User: What is the target, and where does the antibody sit on it?

Reply: It is acyl carrier protein from Streptococcus, which carries growing fatty acid chains. The site is a largely acidic, helical surface with an adjoining loop. Every structure and outcome here reflects a model's prediction of the interface rather than an experiment.

User: Here is the target: MTKEDILAKMQKMIVEQLGEDDIEVTMDTNFKDDLGADSITLTEFVINVEDEFDLEILDEEVEDVRTMGQMVDYLYEKTK

The starting antibody Fv is: VH: QVQLVESGPGRVKPSQTLSLTCTVSGDSVSKSFYVWNWIRQPAGKELEWIGRIRSRGRTRYNPSLKSRVTISVDRSKNEFSLTLNSVTAADTAVYFCGRGLLTSPIAYWGQGTLVTVSS VL: AIQMTQSPSTLSASVGDRVTITCRASQDIVFFLAWYQQKPGKAPKLLIYDANKLQSGVPTRFSGSGSGTEFTLTISSLQPDDFASYYCQQYLDDVTFGRGTKVEIK

The two are predicted to dock like this:
Amino acid sequence: MTKEDILAKMQKMIVEQLGEDDIEVTMDTNFKDDLGADSITLTEFVINVEDEFDLEILDEEVEDVRTMGQMVDYLYEKTK
Amino acid sequence: QVQLVESGPGRVKPSQTLSLTCTVSGDSVSKSFYVWNWIRQPAGKELEWIGRIRSRGRTRYNPSLKSRVTISVDRSKNEFSLTLNSVTAADTAVYFCGRGLLTSPIAYWGQGTLVTVSS
Amino acid sequence: AIQMTQSPSTLSASVGDRVTITCRASQDIVFFLAWYQQKPGKAPKLLIYDANKLQSGVPTRFSGSGSGTEFTLTISSLQPDDFASYYCQQYLDDVTFGRGTKVEIK
């Protein structure tokens, strides 16, 4: 799975989770600043990612993630 | 293992309302990452997606059916339901419920239930 | 709505044949494409998801390929159990199924 493929899945997940079809997500998209995510929303997002990718994500592995690109990079390394 | 079972009347008269329930066992309709679908298939014809619902009630419907369709979830009973108003013979089909994920297709299907629309 | 054009509608084949089924989307669906097998009186069974990923428990003779607008399901060596109808499904924007392909004994 390429980083572009992972970003496409992230885009679809965000649209589904937020209910906003118009959201454009890029590698630079900031979860809090651009998507308005609070800690509960981010926790739900990570749970959804674990299930979609069939992964276990430890809190400390993603605690410093702020942007979509950081999440994509993490998932790329876990799925290669 | 998750199981989905459709239930409801096998026959509905024209112009009446079709109502079906999908009972979920072995997992929870309350999980945010599950997407709960209704699909139908007339005898010898193609599959037609009716719509879907998520645990907090957000729905999406097939545009061709949207004016007649309501899908709901009952988290306390671990069920989700389909209501289709003003039915005609064209609504005769096998109705399936199914579970997917936010970015994944429907992997788990019920066995289906035949609903016949006739006088 | 995204339209799915599936071909052929019917194909006749023998055990051991290589079978190819095609699906075309009316717009770019990236890789959000699934393949299902359905036998009479049964629910569809998921074979392939994300265009080319094999669902758990599905025999390796099934494979998927393609991206964007054109997708292919391949059965490398048809078995007696594979005579069935096959459907593609897009899941980029809502859900749309192809019309199906019936694989029959020659």

What touches what?

Reply: Numbering is sequential along each chain; antibody residues are marked heavy or light, and unmarked ones are the target's. Heavy Phe33 lies against Ile47, Asn48 and Asp51, while heavy CDR3 reaches Lys9, Lys12, Met13 and Glu52. Salt bridges join heavy Arg52 to Glu16, heavy Arg60 to Asp21, and light Asp50 to Lys9.

User: How do light Phe32Trp and light Asp50Trp fare together?

Reply: This variant is far less likely to bind, by the model, and has no reliable placement. Light Phe32 originally rests on Ala8, Lys9 and Lys12. Two bulky rings may crowd that patch, and tryptophan cannot replace the salt bridge to Lys9. The starting design remains the incumbent, the best so far.

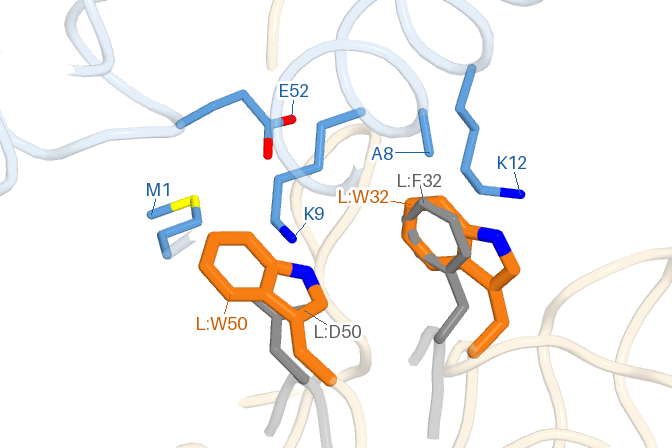
Light Phe32Trp and Asp50Trp near Ala8, Lys9 and Lys12, with old side chains gray, new ones orange and target residues blue. Here and below, any dashes link polar atoms that lie close in one sampled model; a bond that most other predictions lack is treated as absent in the text.

User: What about heavy Phe33Asn with heavy Thr103Gln?

Reply: Predicted binding is much weaker, again without a dependable pose, so neither is kept. Asparagine gives up the ring against Ile47. Glutamine may be too long for the space where heavy Thr103 hydrogen-bonds to Lys9 and Glu52. Either could be responsible.

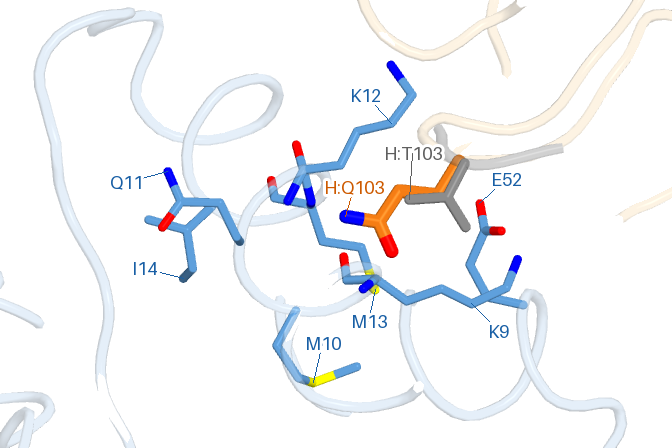
Heavy Thr103Gln, overlaid on the earlier pose, near Lys9, Met13 and Glu52.

User: And heavy Ser32Gly with heavy Ser104Lys?

Reply: The pair is predicted to bind more tightly and becomes the incumbent. Glycine loses serine's hydrogen bonds to Glu44 and Asn48, while lysine bonds to the backbone of Glu52, replacing serine's bond to that residue. Added positive charge plausibly suits this acidic region, and heavy Arg54 also gains a salt bridge to Glu16.

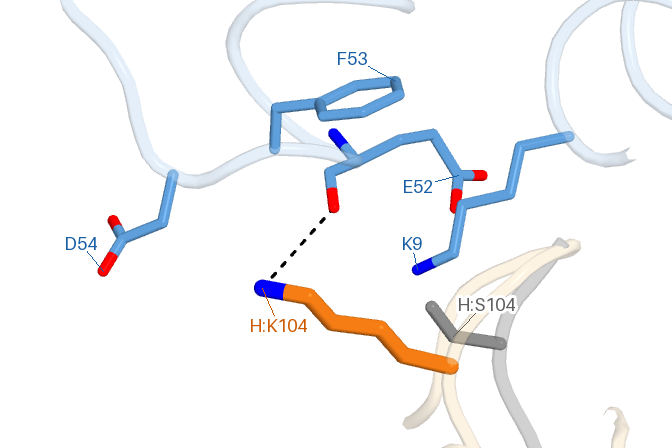
Heavy Ser104Lys beside Glu52 and Asp54.

User: What does heavy Phe33Ile do alone?

Reply: It weakens predicted binding and is dropped. The ring covers Glu44, Ile47 and Asn48, whereas isoleucine touches Asn48 and Asp51. Hydrophobicity alone seems insufficient without the reach to Ile47.

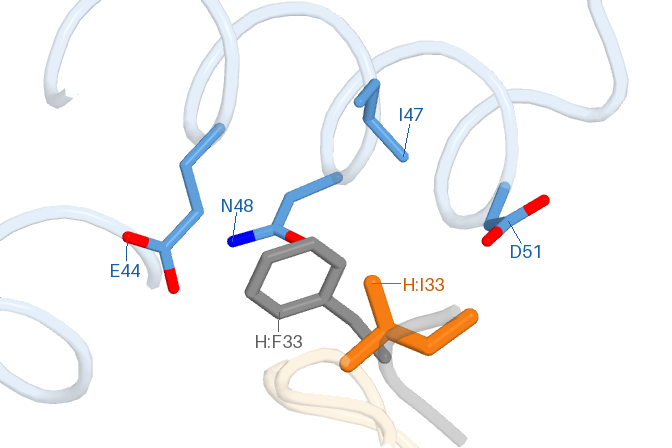
Heavy Phe33Ile near Ile47, Asn48 and Asp51.

User: Suppose heavy Phe33Ile comes with heavy Arg58Leu and heavy Leu102Met.

Reply: By the model, that is less likely to bind, and the incumbent stands. Isoleucine again misses Ile47. Methionine trades Met13 for Gln17 and Asn48, and heavy position 58 only grazes the target with either residue. The isoleucine could account for the decline, leaving the others unresolved.

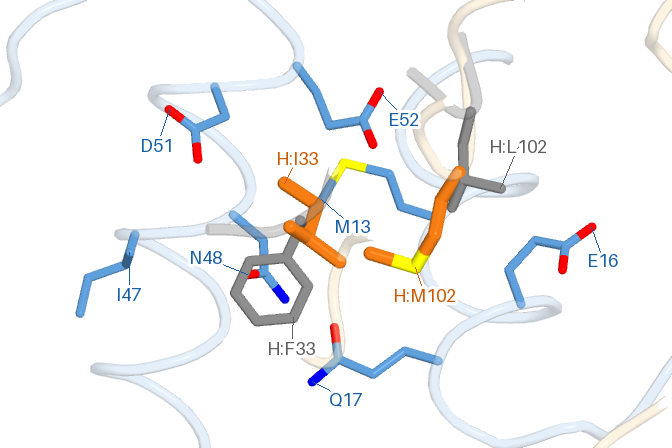
Heavy Leu102Met and Phe33Ile near Met13, Glu16, Ile47 and Asn48.

User: How about heavy Gly32Asn with light Asp50Glu?

Reply: Weaker binding is predicted, so both are discarded. Asparagine merely brushes Glu44 and Asn48, and glutamate retains the salt bridge to Lys9. Heavy Phe33 and heavy Arg54 shift their contacts, but no clear cause emerges.

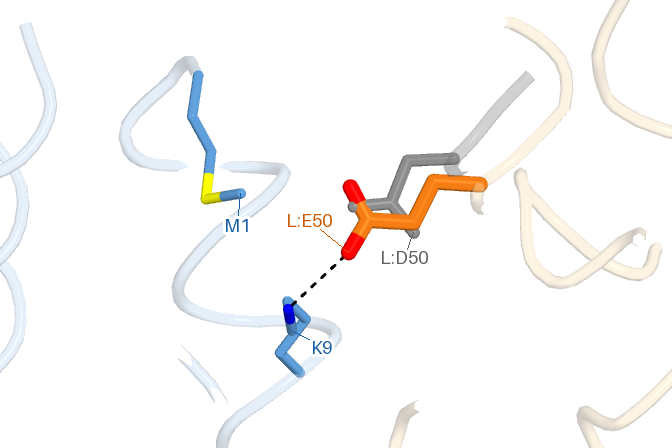
Light Asp50Glu near Met1 and Lys9.

User: What happens with heavy Leu101His, light Lys53Thr and light Tyr91Met?

Reply: The model finds this variant more likely to bind, and all three carry forward. Histidine hydrogen-bonds to Asp51, where leucine only leaned against Asp51 and Glu52; a donor plausibly suits those carboxylates. Threonine loses a faint touch on Met1, and methionine preserves the backbone hydrogen bond to Lys12. This comparison cannot divide the credit.

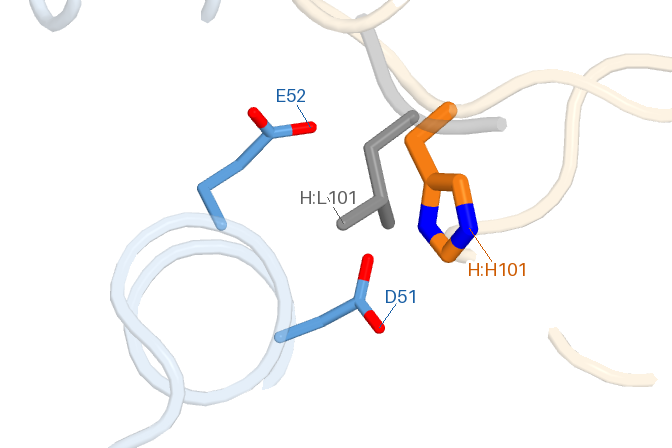
Heavy Leu101His beside Asp51 and Glu52.

User: And heavy Phe33Ile, His101Leu and Leu102Met together?

Reply: They are predicted to bind more weakly than the new incumbent, which stays. Methionine adds contact with Glu16, but leucine forfeits the hydrogen bond to Asp51 and isoleucine loses Ile47. Both losses may matter.

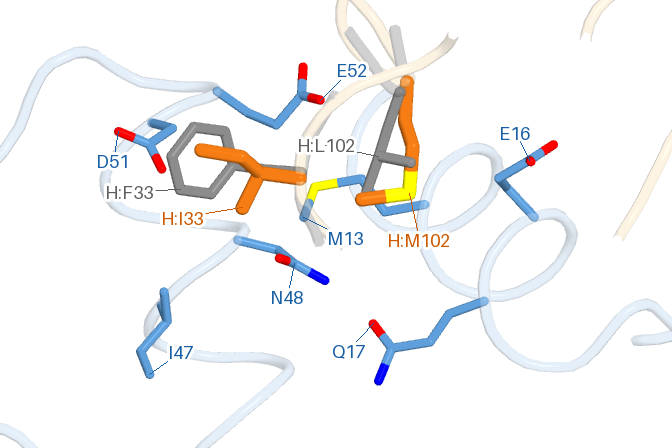
Heavy Leu102Met and Phe33Ile near Met13, Glu16, Ile47 and Asp51.

User: What is heavy Phe33Ile like by itself in this background?

Reply: It is far less likely to bind, by the model, and is set aside. Along with the Ile47 contact, the bond from heavy His101 to Asp51 disappears, suggesting that the ring also supports neighboring interactions.

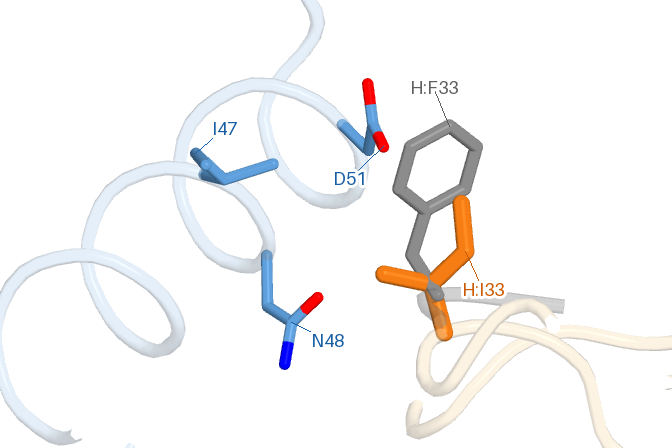
Heavy Phe33Ile beside Ile47, Asn48 and Asp51.

User: What of heavy Phe33Tyr with heavy Leu102Glu?

Reply: Predicted binding becomes much weaker, leaving the incumbent in place. Tyrosine holds Ile47 and Asn48 but loses Asp51. Glutamate hydrogen-bonds to Asn48, yet gives up leucine's contact with Met13 and brings negative charge close to Glu16. Repulsion is a likely cause, though tyrosine may contribute.

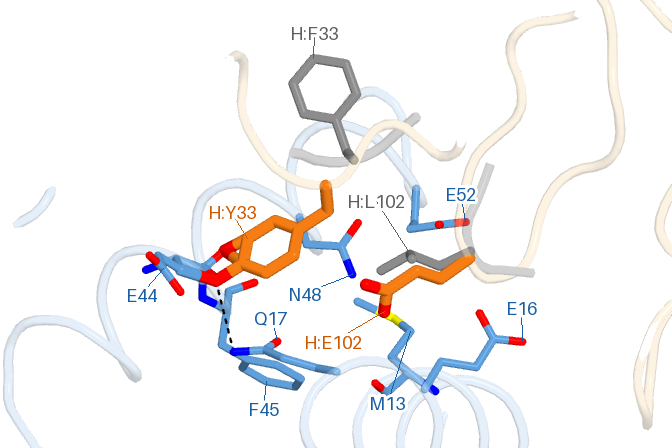
Heavy Leu102Glu and Phe33Tyr near Met13, Glu16 and Asn48.

User: What if light Met91Tyr restores the original residue?

Reply: The reversion is predicted to bind more weakly, so methionine stays. Both bond to Lys12 through the backbone, but with tyrosine, heavy Leu102 loses Met13 and heavy Thr103 loses its hydrogen bond to Lys9. Flexible methionine may let heavy CDR3 settle better.

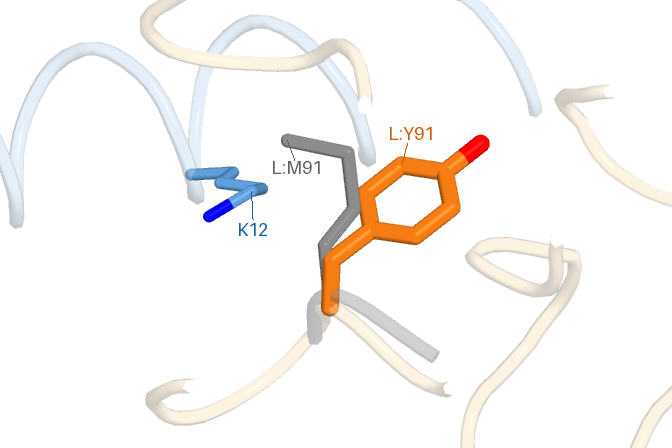
Light Met91Tyr beside Lys12.

User: And the reversion heavy Gly32Ser?

Reply: It gives tighter predicted binding and becomes the incumbent. Glycine scarcely reaches Asn48, while serine hydrogen-bonds to it and rests against Glu44. This suggests that heavy Lys104 drove the earlier gain when paired with glycine, although the background has changed.

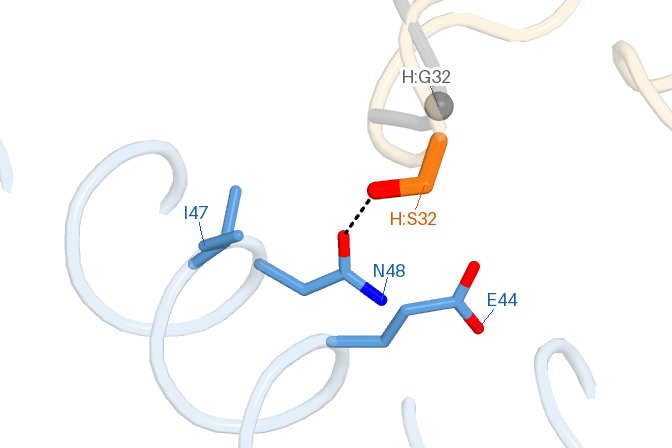
Heavy Gly32Ser near Glu44 and Asn48.

User: How do heavy Phe33Val and light Asp50Ser compare?

Reply: Binding is much less likely, by the model, and neither is retained. Valine falls short of Ile47, and neutral serine cannot form the salt bridge to Lys9. Heavy Thr103 also loses its hydrogen bond to Lys9, so separate parts of the interface appear to loosen.

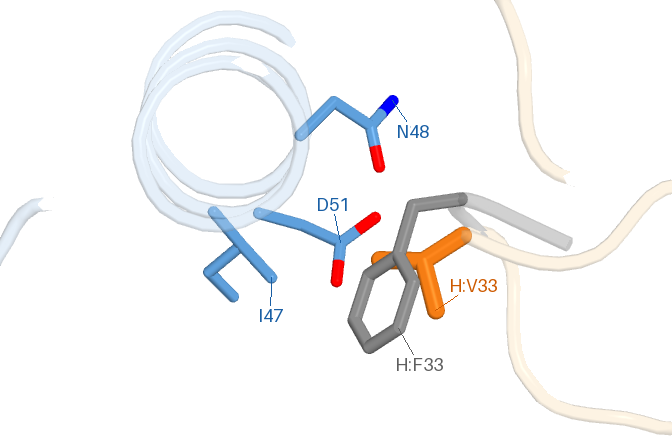
Heavy Phe33Val near Ile47, Asn48 and Asp51.

User: What about heavy Thr103Val with heavy Lys104Thr?

Reply: This variant is predicted to bind more weakly and is not adopted. Valine has threonine's shape but lacks the hydroxyl, and the hydrogen bonds to Lys9 and Glu52 vanish. The short threonine at heavy 104 hardly reaches Glu52, whose backbone lysine had bonded. Light Asp50 also ends up near Glu52, probably an unfavorable pairing.

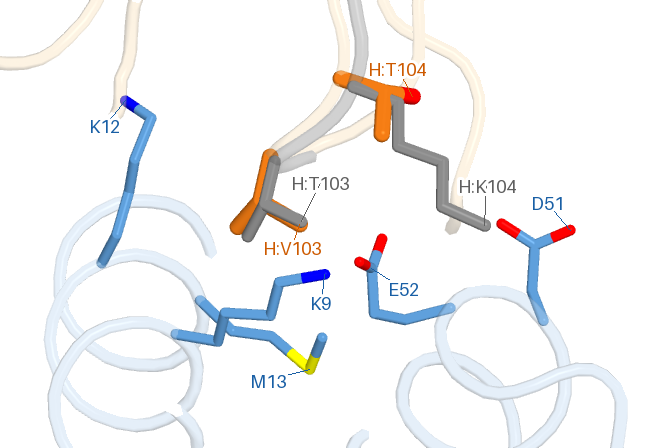
Heavy Thr103Val and Lys104Thr near Lys9, Lys12 and Glu52.

User: And heavy Arg52Ile with light Asp50Gly?

Reply: The model rates binding far less likely and finds no trustworthy pose, so the incumbent holds. These mutations remove the salt bridges to Glu16 and Lys9, which may together help orient the antibody.

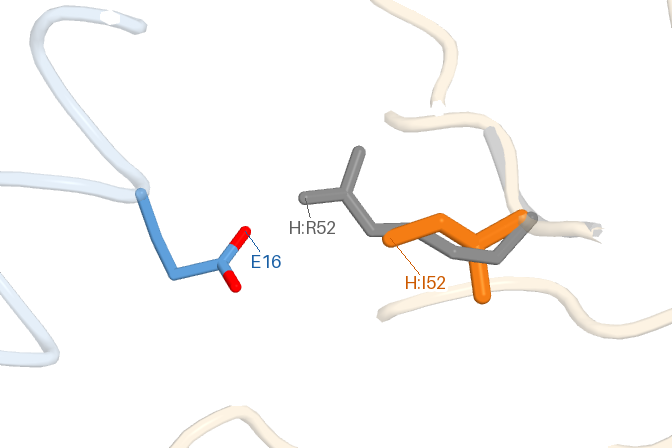
Heavy Arg52Ile, overlaid on the earlier pose, beside Glu16.

User: How does heavy Arg58Leu do with heavy His101Lys?

Reply: Tighter binding is predicted, making this the incumbent. Leucine rests on Gly19 as arginine did, while lysine turns histidine's hydrogen bond with Asp51 into a salt bridge. Heavy Arg54 gains a salt bridge to Glu44, though heavy Thr103 loses its bond to Lys9. Better charge pairing is a plausible explanation, but neither mutation is tested alone.

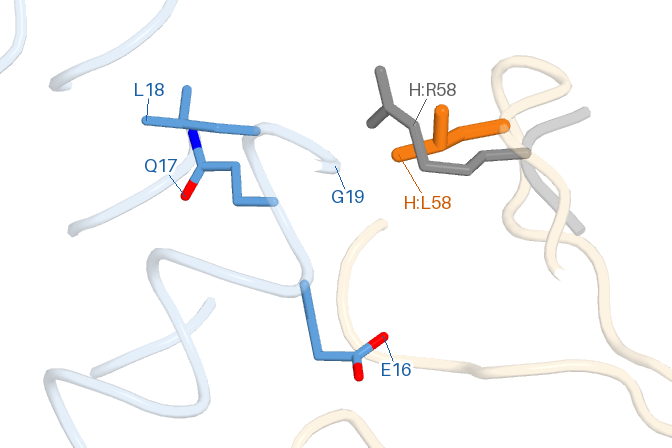
Heavy Arg58Leu near Glu16, Gln17 and Gly19.

User: What about heavy Phe33Ile, heavy Leu102Met and light Met91Tyr?

Reply: That combination is predicted to bind far more weakly and is dropped. Isoleucine loses Ile47, the methionine at heavy 102 loses Met13, and tyrosine keeps the backbone bond to Lys12. Heavy Arg54's bridge to Glu44 also goes. The result fits the separate setbacks from heavy Phe33Ile and light Met91Tyr.

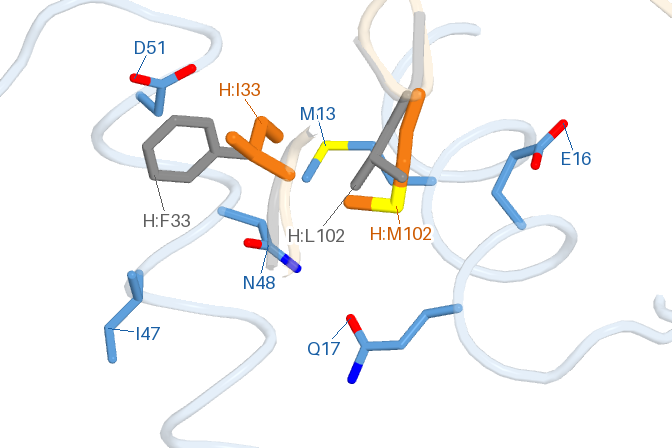
Heavy Leu102Met and Phe33Ile near Met13, Glu16, Ile47 and Asn48.

User: Which design is best overall?

Reply: Relative to the start, it carries heavy Arg58Leu, Leu101Lys and Ser104Lys, plus light Lys53Thr and Tyr91Met. It is predicted to bind far more tightly, with a confidently modelled interface.

Its sequence is: VH: QVQLVESGPGRVKPSQTLSLTCTVSGDSVSKSFYVWNWIRQPAGKELEWIGRIRSRGLTRYNPSLKSRVTISVDRSKNEFSLTLNSVTAADTAVYFCGRGKLTKPIAYWGQGTLVTVSS VL: AIQMTQSPSTLSASVGDRVTITCRASQDIVFFLAWYQQKPGKAPKLLIYDANTLQSGVPTRFSGSGSGTEFTLTISSLQPDDFASYYCQQMLDDVTFGRGTKVEIK

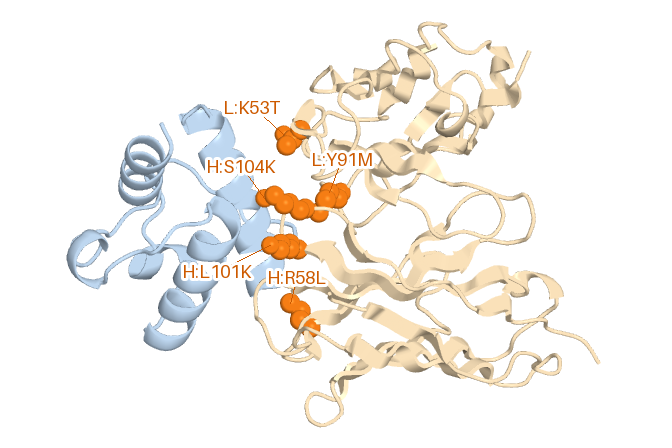
The final complex, with the target pale blue, the antibody pale orange and side chains that differ from the start as orange spheres.

User: So what does this target want from a binder?

Reply: The predictions favor phenylalanine at heavy 33, reaching Ile47, beside a serine at heavy 32 that bonds to Asn48. They favor positive charge facing the acidic residues: heavy Lys101 at Asp51, heavy Lys104 near Glu52, and heavy arginines 52, 54, 56 and 60 toward Glu16, Glu44 and Asp21.

At the center, the best design keeps hydrophobic heavy Leu102 against Met13 and the small hydroxyl-bearing heavy Thr103 at Glu52. Around Lys9 and Lys12, it uses light Phe31 and Phe32 for packing, light Asp50 for a salt bridge, and methionine rather than tyrosine at light 91.

The clearest thing to avoid is an aliphatic replacement for the heavy 33 ring. On evidence from combined mutations only, the predictions also disfavor an acid beside Glu16, tryptophans crowding Lys9, and losing the salt bridges to Lys9 and Glu16.